# A nanobody against an archaeal PadR-family protein

Our target is an archaeal protein containing a PadR transcription regulator N-terminal domain.

Target sequence: MKRGRPVSSQIRQNIIEILYFLGKSYGYDIYKVYMAVFPKITMRSVYYQLRKGVELEELKVERVIKEKGNYSWGSEAEKIYYKLGANAKPSGDKRIREYLEKIGKHGKD

Starting nanobody, numbered sequentially rather than by an antibody scheme: EVQLVESGGGLVQTGDSLRLSCAASGSDSEIISSAWFRQAPGKQRELVARVFISGEKNYADFAKVRFTISRDTAKQTVYLQMSSLRPEDTAVYYCAVLIQLEVYWGQGTQVTVSS

This is the structural model for those sequences.
Amino acid sequence: MKRGRPVSSQIRQNIIEILYFLGKSYGYDIYKVYMAVFPKITMRSVYYQLRKGVELEELKVERVIKEKGNYSWGSEAEKIYYKLGANAKPSGDKRIREYLEKIGKHGKD
Amino acid sequence: EVQLVESGGGLVQTGDSLRLSCAASGSDSEIISSAWFRQAPGKQRELVARVFISGEKNYADFAKVRFTISRDTAKQTVYLQMSSLRPEDTAVYYCAVLIQLEVYWGQGTQVTVSS
């Protein structure tokens, strides 16, 4: 755990907590959960912290998947799926659990 | 397409046990959580139990002692073990899974507990 005032360290810890509950996920899904639960950040910040987390072995790339769709670069785009790495220290942040429970209650048939 | 197949419901007597099963298929993405809900006639659907991919479990108060949720990740199956069943447990029981922030529901299985 870092001491002092590193905002980027807290953003990465929040992403670690998100992945603890999601298992594995890609940047946009992580961003959507982040924006629903924590103070606003940019998508750029999410991608920066994902790369930093892989560098620090707090995260690891699970797989890269090409998906079809209407993207500006053609009919395919890459999704990079991340999961927790060996150095992650999730605490089980209940704000995320509560958000996911809320989502899970509202669908029917 | 995600498909959920529920089984294990039926007619039983007060005090009996039942195990409900819900097998999920048709998705390449992780199941973030699996849950059992129930709905009795004229009542709102209510959570019975949920298990997250992390292993954390959450039970409704009425279920904490008598019901156990578990999963078999190799089979992508979630179970609800119900013990000491009472007539008030009579309901349609629904399996629900959360995948990529979307909820998928089974069609439900009837559990009827006679006195």

Every structure and outcome here comes from computational prediction, with nothing measured at the bench.

## 1. p.Glu30Gly/p.Asn58Arg

We begin with p.Glu30Gly/p.Asn58Arg, which is predicted to strengthen binding. In the binder's CDR1, glycine gives up the contact with target Lys24. In CDR2, Asn58's hydrogen bond to target Glu101 becomes a salt bridge from Arg58, which also lies against the like-charged target Arg97. Binder Glu56 gains a salt bridge to that Arg97. The new charge pairs plausibly help, though neither substitution is tested alone. This becomes our baseline.

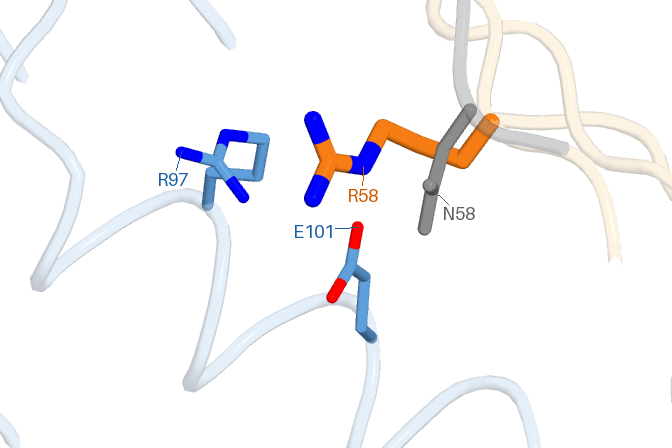
Here is p.Asn58Arg near Arg97 and Glu101, with the old side chain gray, the new one orange and target residues blue. Here and below, any dashes link polar atoms that lie close in one sampled model; the discussion ignores those that don't recur across predictions.

## 2. p.Ile32Trp

With p.Ile32Trp, we expect a much weaker binder. Ile32, in CDR1, rests against target Leu22, a natural hydrophobic pairing. With tryptophan, the complex cannot be placed reliably, perhaps because the large ring lacks room. We keep isoleucine.

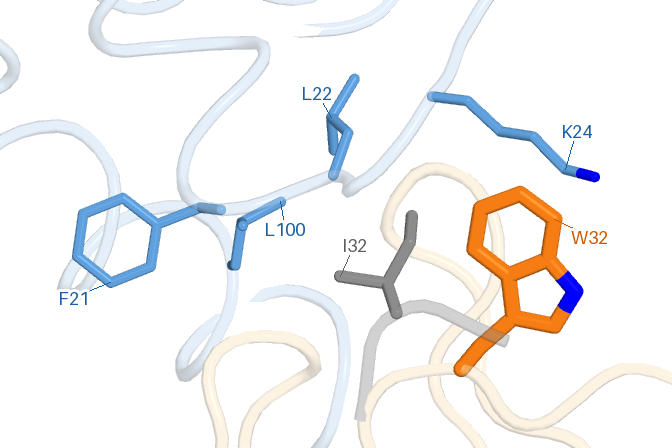
The p.Ile32Trp variant is laid onto the baseline pose, near target Phe21, Leu22, Lys24 and Leu100.

## 3. p.Gly30Thr

Next, p.Gly30Thr is predicted to weaken binding sharply. Binder Gly30 has no steady partner to lose, yet the threonine variant has no dependable docking arrangement. The contacts don't explain this, and the baseline stands.

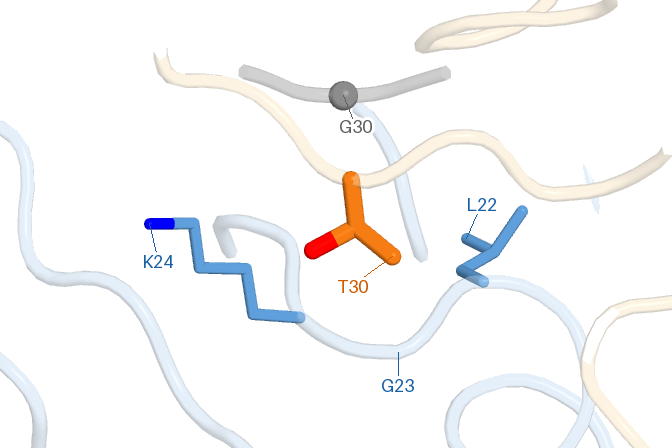
We see p.Gly30Thr beside target Leu22, Gly23 and Lys24.

## 4. p.Gly30Thr/p.Ser54Asn

The pair p.Gly30Thr/p.Ser54Asn is expected to give a stronger binder. Thr30 just grazes target Leu22 and Lys24. In CDR2, Ser54 touched target Tyr20, while the longer Asn54 reaches Phe21 too. Notice that only asparagine separates this variant from the previous one. It therefore makes the difference when Thr30 is present, possibly by seating the loop against both rings. Both substitutions enter the baseline.

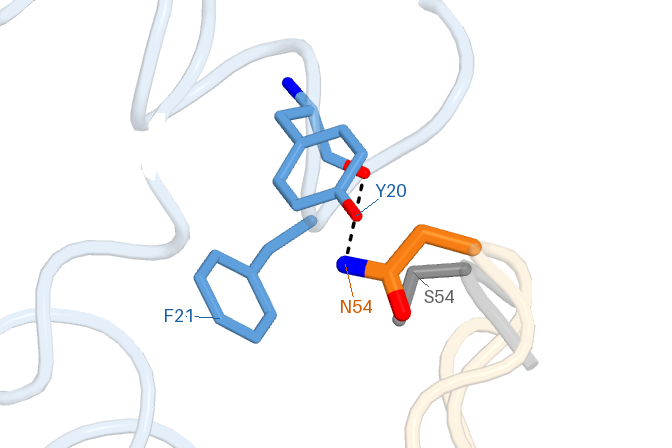
This view shows p.Ser54Asn with target Tyr20 and Phe21.

## 5. p.Thr30Gln/p.Phe52Glu

Predicted binding weakens greatly with p.Thr30Gln/p.Phe52Glu, and the pose becomes uncertain. Thr30 is peripheral, but Phe52, in CDR2, bridges two target helices, touching Phe21 on one and Arg97, Leu100 and Glu101 on the other. Glutamate would put a charge beside hydrophobic groups and an acid. That is the likelier culprit, though Gln30 may contribute. We keep neither.

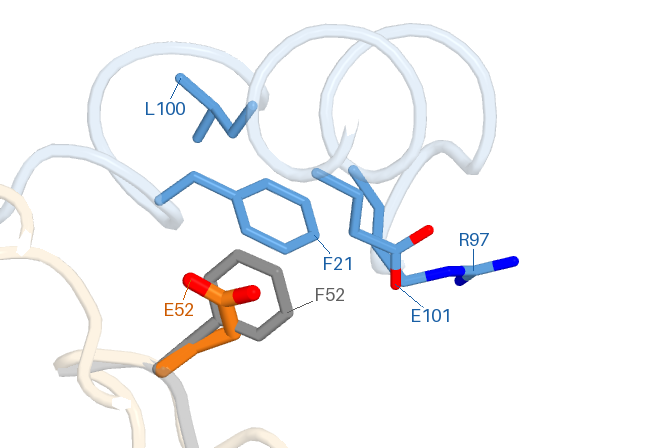
Overlaid on the baseline pose, p.Phe52Glu appears among target Phe21, Arg97, Leu100 and Glu101.

## 6. p.Arg50His

For p.Arg50His, the prediction is much weaker binding. This CDR2 position touches target Glu101 with either side chain. The losses lie elsewhere: Leu98 and Leu101, in the binder's CDR3, both part from target Ile103. Arginine may therefore help hold the wider interface in position, and it stays.

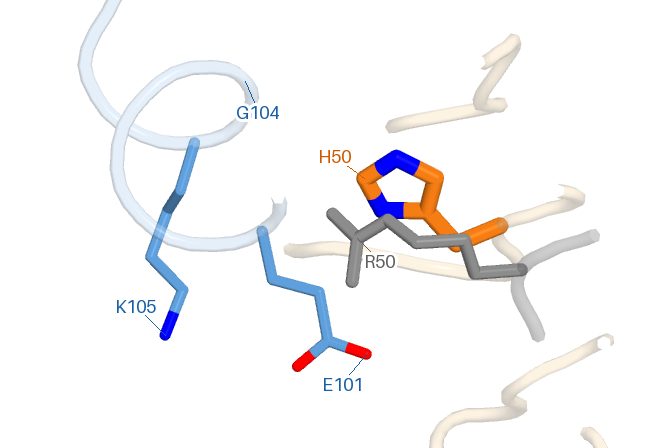
Target Glu101, Gly104 and Lys105 are drawn around p.Arg50His.

## 7. p.Ile53Thr/p.Asn54Phe

We expect p.Ile53Thr/p.Asn54Phe to be a far weaker binder. In the baseline's CDR2, Ile53 brushes target Phe21, Leu22 and Gly23, while Asn54 lies against Tyr20 and Phe21. The variant finds no convincing placement. Threonine offers less hydrophobic surface and phenylalanine may crowd the target's rings, but we cannot separate those effects. Both are dropped.

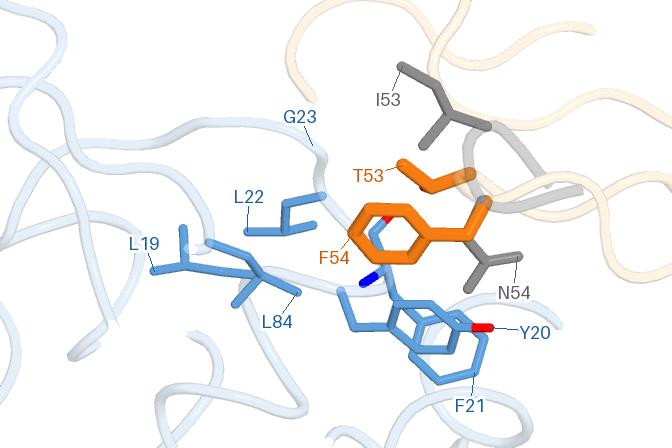
Here p.Ile53Thr/p.Asn54Phe is laid onto the baseline pose, by target Leu19 through Gly23 and Leu84.

## 8. p.Asn54Ala/p.Leu98Tyr

The combination p.Asn54Ala/p.Leu98Tyr is predicted to weaken binding substantially, with no trustworthy pose. Alanine removes the amide beside target Tyr20 and Phe21. Tyrosine puts a rigid, hydroxyl-bearing ring where binder Leu98 nestles against target Leu100 and Ile103. Either could be responsible, and the baseline is unchanged.

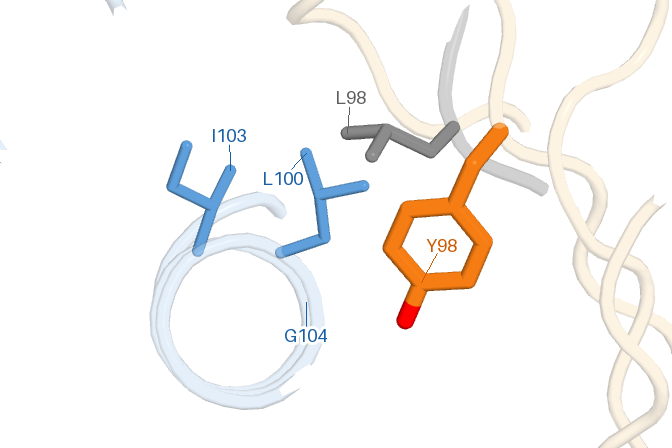
The p.Leu98Tyr substitution is shown with target Leu100, Ile103 and Gly104.

## 9. p.Leu98Met

With p.Leu98Met, predicted binding is essentially unchanged. Methionine meets target Leu100 and Ile103 just as leucine does, suggesting that this patch accepts a flexible hydrophobic chain of similar size. With nothing gained, we retain leucine.

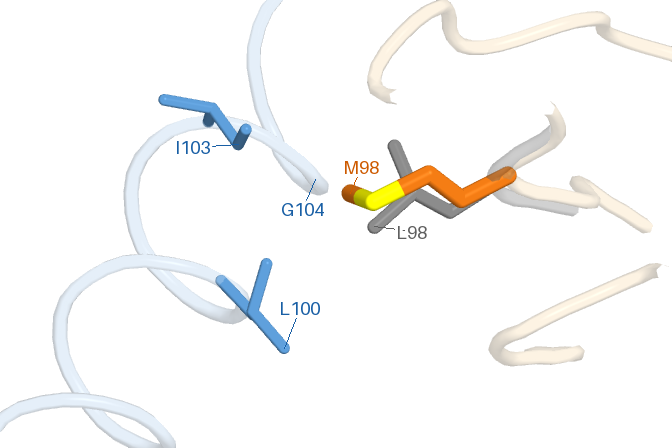
We look at p.Leu98Met beside target Leu100, Ile103 and Gly104.

## 10. p.Glu56Pro/p.Leu98Tyr

A much weaker binder is expected from p.Glu56Pro/p.Leu98Tyr, whose position on the target is unresolved. Binder Glu56 lay against target Phe21, and proline could distort CDR2 there. Tyrosine again replaces the leucine facing target Leu100 and Ile103. Its presence in both this variant and variant 8 makes it suspect, without proving it responsible. Neither substitution is kept.

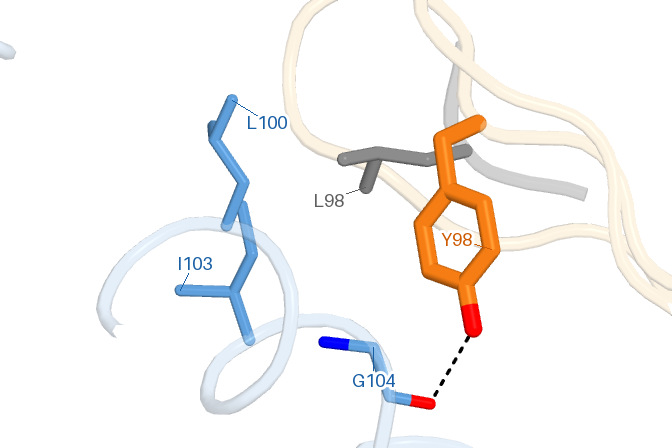
This variant's p.Leu98Tyr is drawn with target Leu100, Ile103 and Gly104.

## 11. p.Ile32Val/p.Arg50Lys

Now p.Ile32Val/p.Arg50Lys is predicted to weaken binding severely, leaving no reliable pose. Both substitutions are chemically conservative. Still, valine shortens the side chain touching target Leu22, and lysine removes the guanidinium group from the one touching target Glu101. This variant cannot tell us which matters more, so the baseline holds.

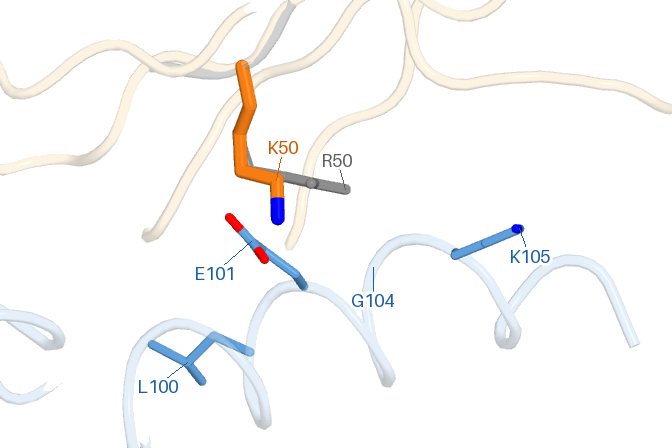
Placed on the baseline pose, p.Arg50Lys appears with target Leu100, Glu101, Gly104 and Lys105.

## 12. p.Arg50Gly

Binding is predicted to weaken with p.Arg50Gly. Without a side chain, this position loses target Glu101, and binder Leu101 also leaves target Ile103. As with histidine, the effect spreads to CDR3, which fits a supporting role for arginine. The contacts don't clearly explain why glycine costs less than histidine. Arg50 remains.

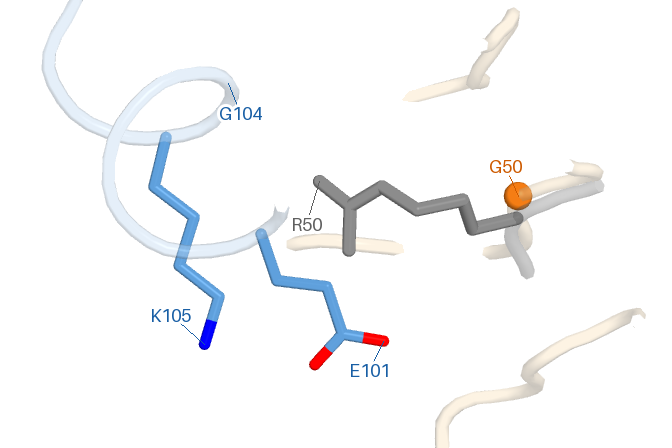
Here is p.Arg50Gly near target Glu101, Gly104 and Lys105.

## 13. p.Glu56Val

We expect a stronger binder from p.Glu56Val. In the current baseline, binder Glu56 leans on target Phe21, and its earlier salt bridge to Arg97 is no longer evident. Valine only lightly touches target Tyr20, Phe21 and Arg97, so tighter packing is not an obvious explanation. A small, uncharged side chain may simply cost less to shield from water beside those rings. Val56 joins the baseline.

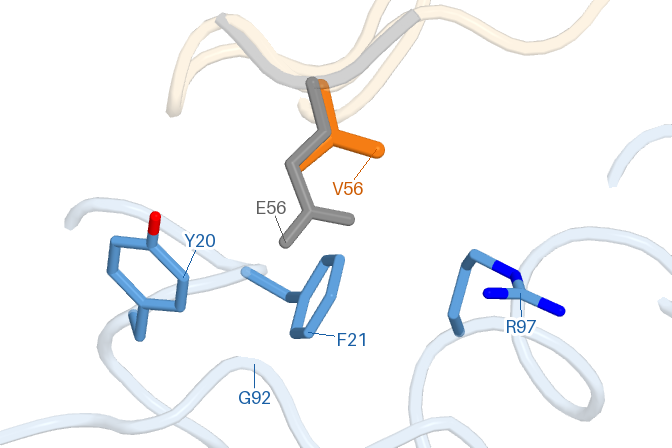
The p.Glu56Val substitution is drawn among target Tyr20, Phe21, Gly92 and Arg97.

## 14. p.Arg50Tyr/p.Val56Leu

With p.Arg50Tyr/p.Val56Leu, binding is predicted to weaken considerably. Tyr50 keeps the contact with target Glu101 and adds a hydrogen bond to its backbone. Leu56 sits more firmly on target Phe21 but loses valine's light touches on Tyr20 and Arg97. So a new hydrogen bond is no guarantee of improvement. Earlier variants point to the missing arginine, although leucine may share responsibility. We adopt neither.

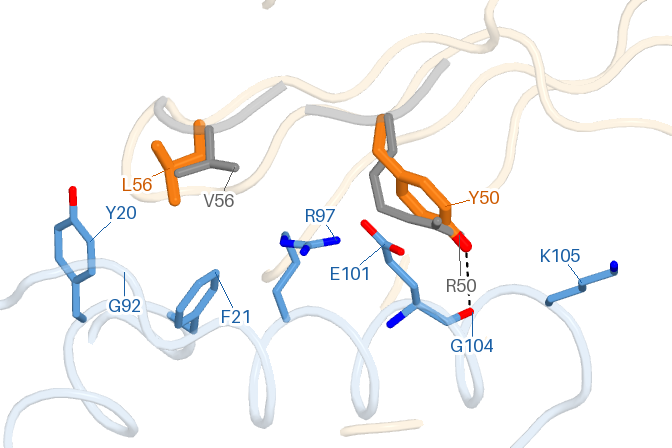
We see p.Arg50Tyr/p.Val56Leu with target Tyr20, Phe21, Arg97, Glu101, Gly104 and Lys105.

## 15. p.Arg58Ser

The p.Arg58Ser variant is expected to be a weaker binder. Serine scarcely reaches target Glu101, giving up both the salt bridge and the contact with target Arg97. This single substitution suggests that arginine's interactions outweigh any repulsion from its positive neighbor. We keep Arg58.

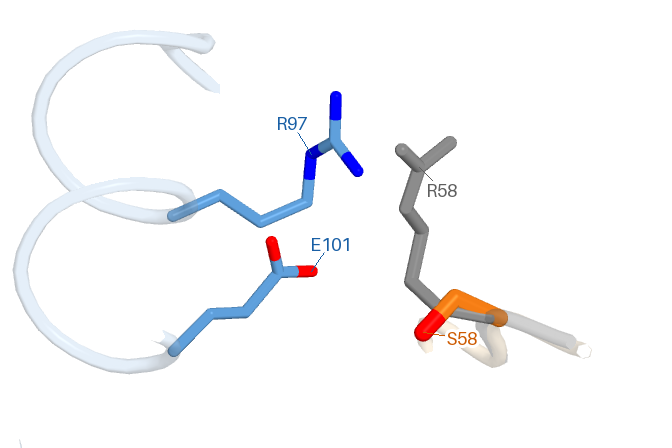
Target Arg97 and Glu101 are shown with p.Arg58Ser.

## 16. p.Arg50Lys

On its own, p.Arg50Lys is predicted to weaken binding greatly. Binder Arg50 rests against target Glu101, whereas the lysine variant has no credible placement. Positive charge alone seems insufficient, and arginine's reach or flat guanidinium group may be what counts. The baseline stays.

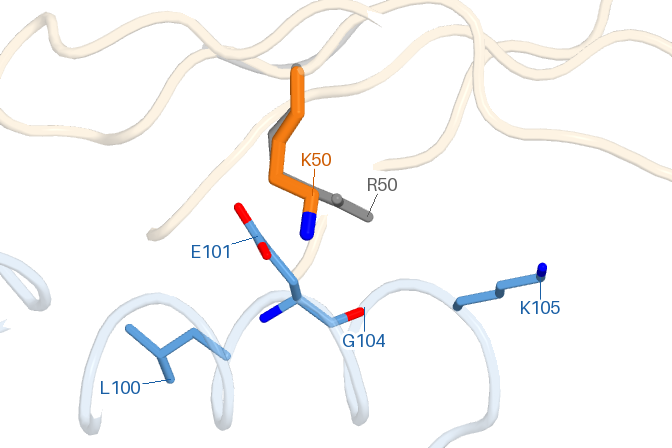
The p.Arg50Lys variant is superimposed on the baseline pose, near target Leu100, Glu101, Gly104 and Lys105.

## The resulting design

Our best design is variant 13, which differs from the start by p.Glu30Thr/p.Ser54Asn/p.Glu56Val/p.Asn58Arg. It is expected to be a far stronger binder than the starting nanobody, and its interface is predicted with confidence.

Final sequence: EVQLVESGGGLVQTGDSLRLSCAASGSDSTIISSAWFRQAPGKQRELVARVFINGVKRYADFAKVRFTISRDTAKQTVYLQMSSLRPEDTAVYYCAVLIQLEVYWGQGTQVTVSS

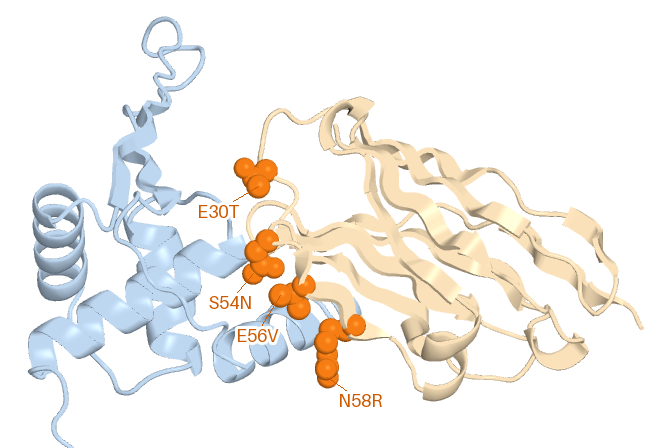
The whole final complex shows the target in pale blue, the binder in pale orange and side chains changed from the start as orange spheres.

## What this target wants

The predictions favor a hydrophobic center flanked by polar contacts. Binder Phe52 spans target Phe21 and the helix carrying Arg97, Leu100 and Glu101, while Ile32 covers target Leu22. In CDR3, leucine or methionine at 98 suits target Leu100 and Ile103. Binder Leu101 meets target Val33 and Ile103, Val103 meets Gly104, and framework Phe37 and Trp105 meet Lys105, though these binder positions were never varied.

Facing target Glu101, the predictions favor arginine at both binder positions 50 and 58, the first for packing and the second for a salt bridge. Beside target Tyr20 and Phe21, they favor a compact valine at 56 and asparagine at 54, which hydrogen-bonds to the Tyr20 backbone in the final model. Binder position 30 is peripheral, and the effect of threonine there depends on its context.

They disfavor every tested replacement for Arg50, even lysine, along with tryptophan at 32 and serine at 58. Glutamate at 52, phenylalanine or alanine at 54, proline at 56 and tyrosine at 98 also look risky, but each was tested only alongside another substitution.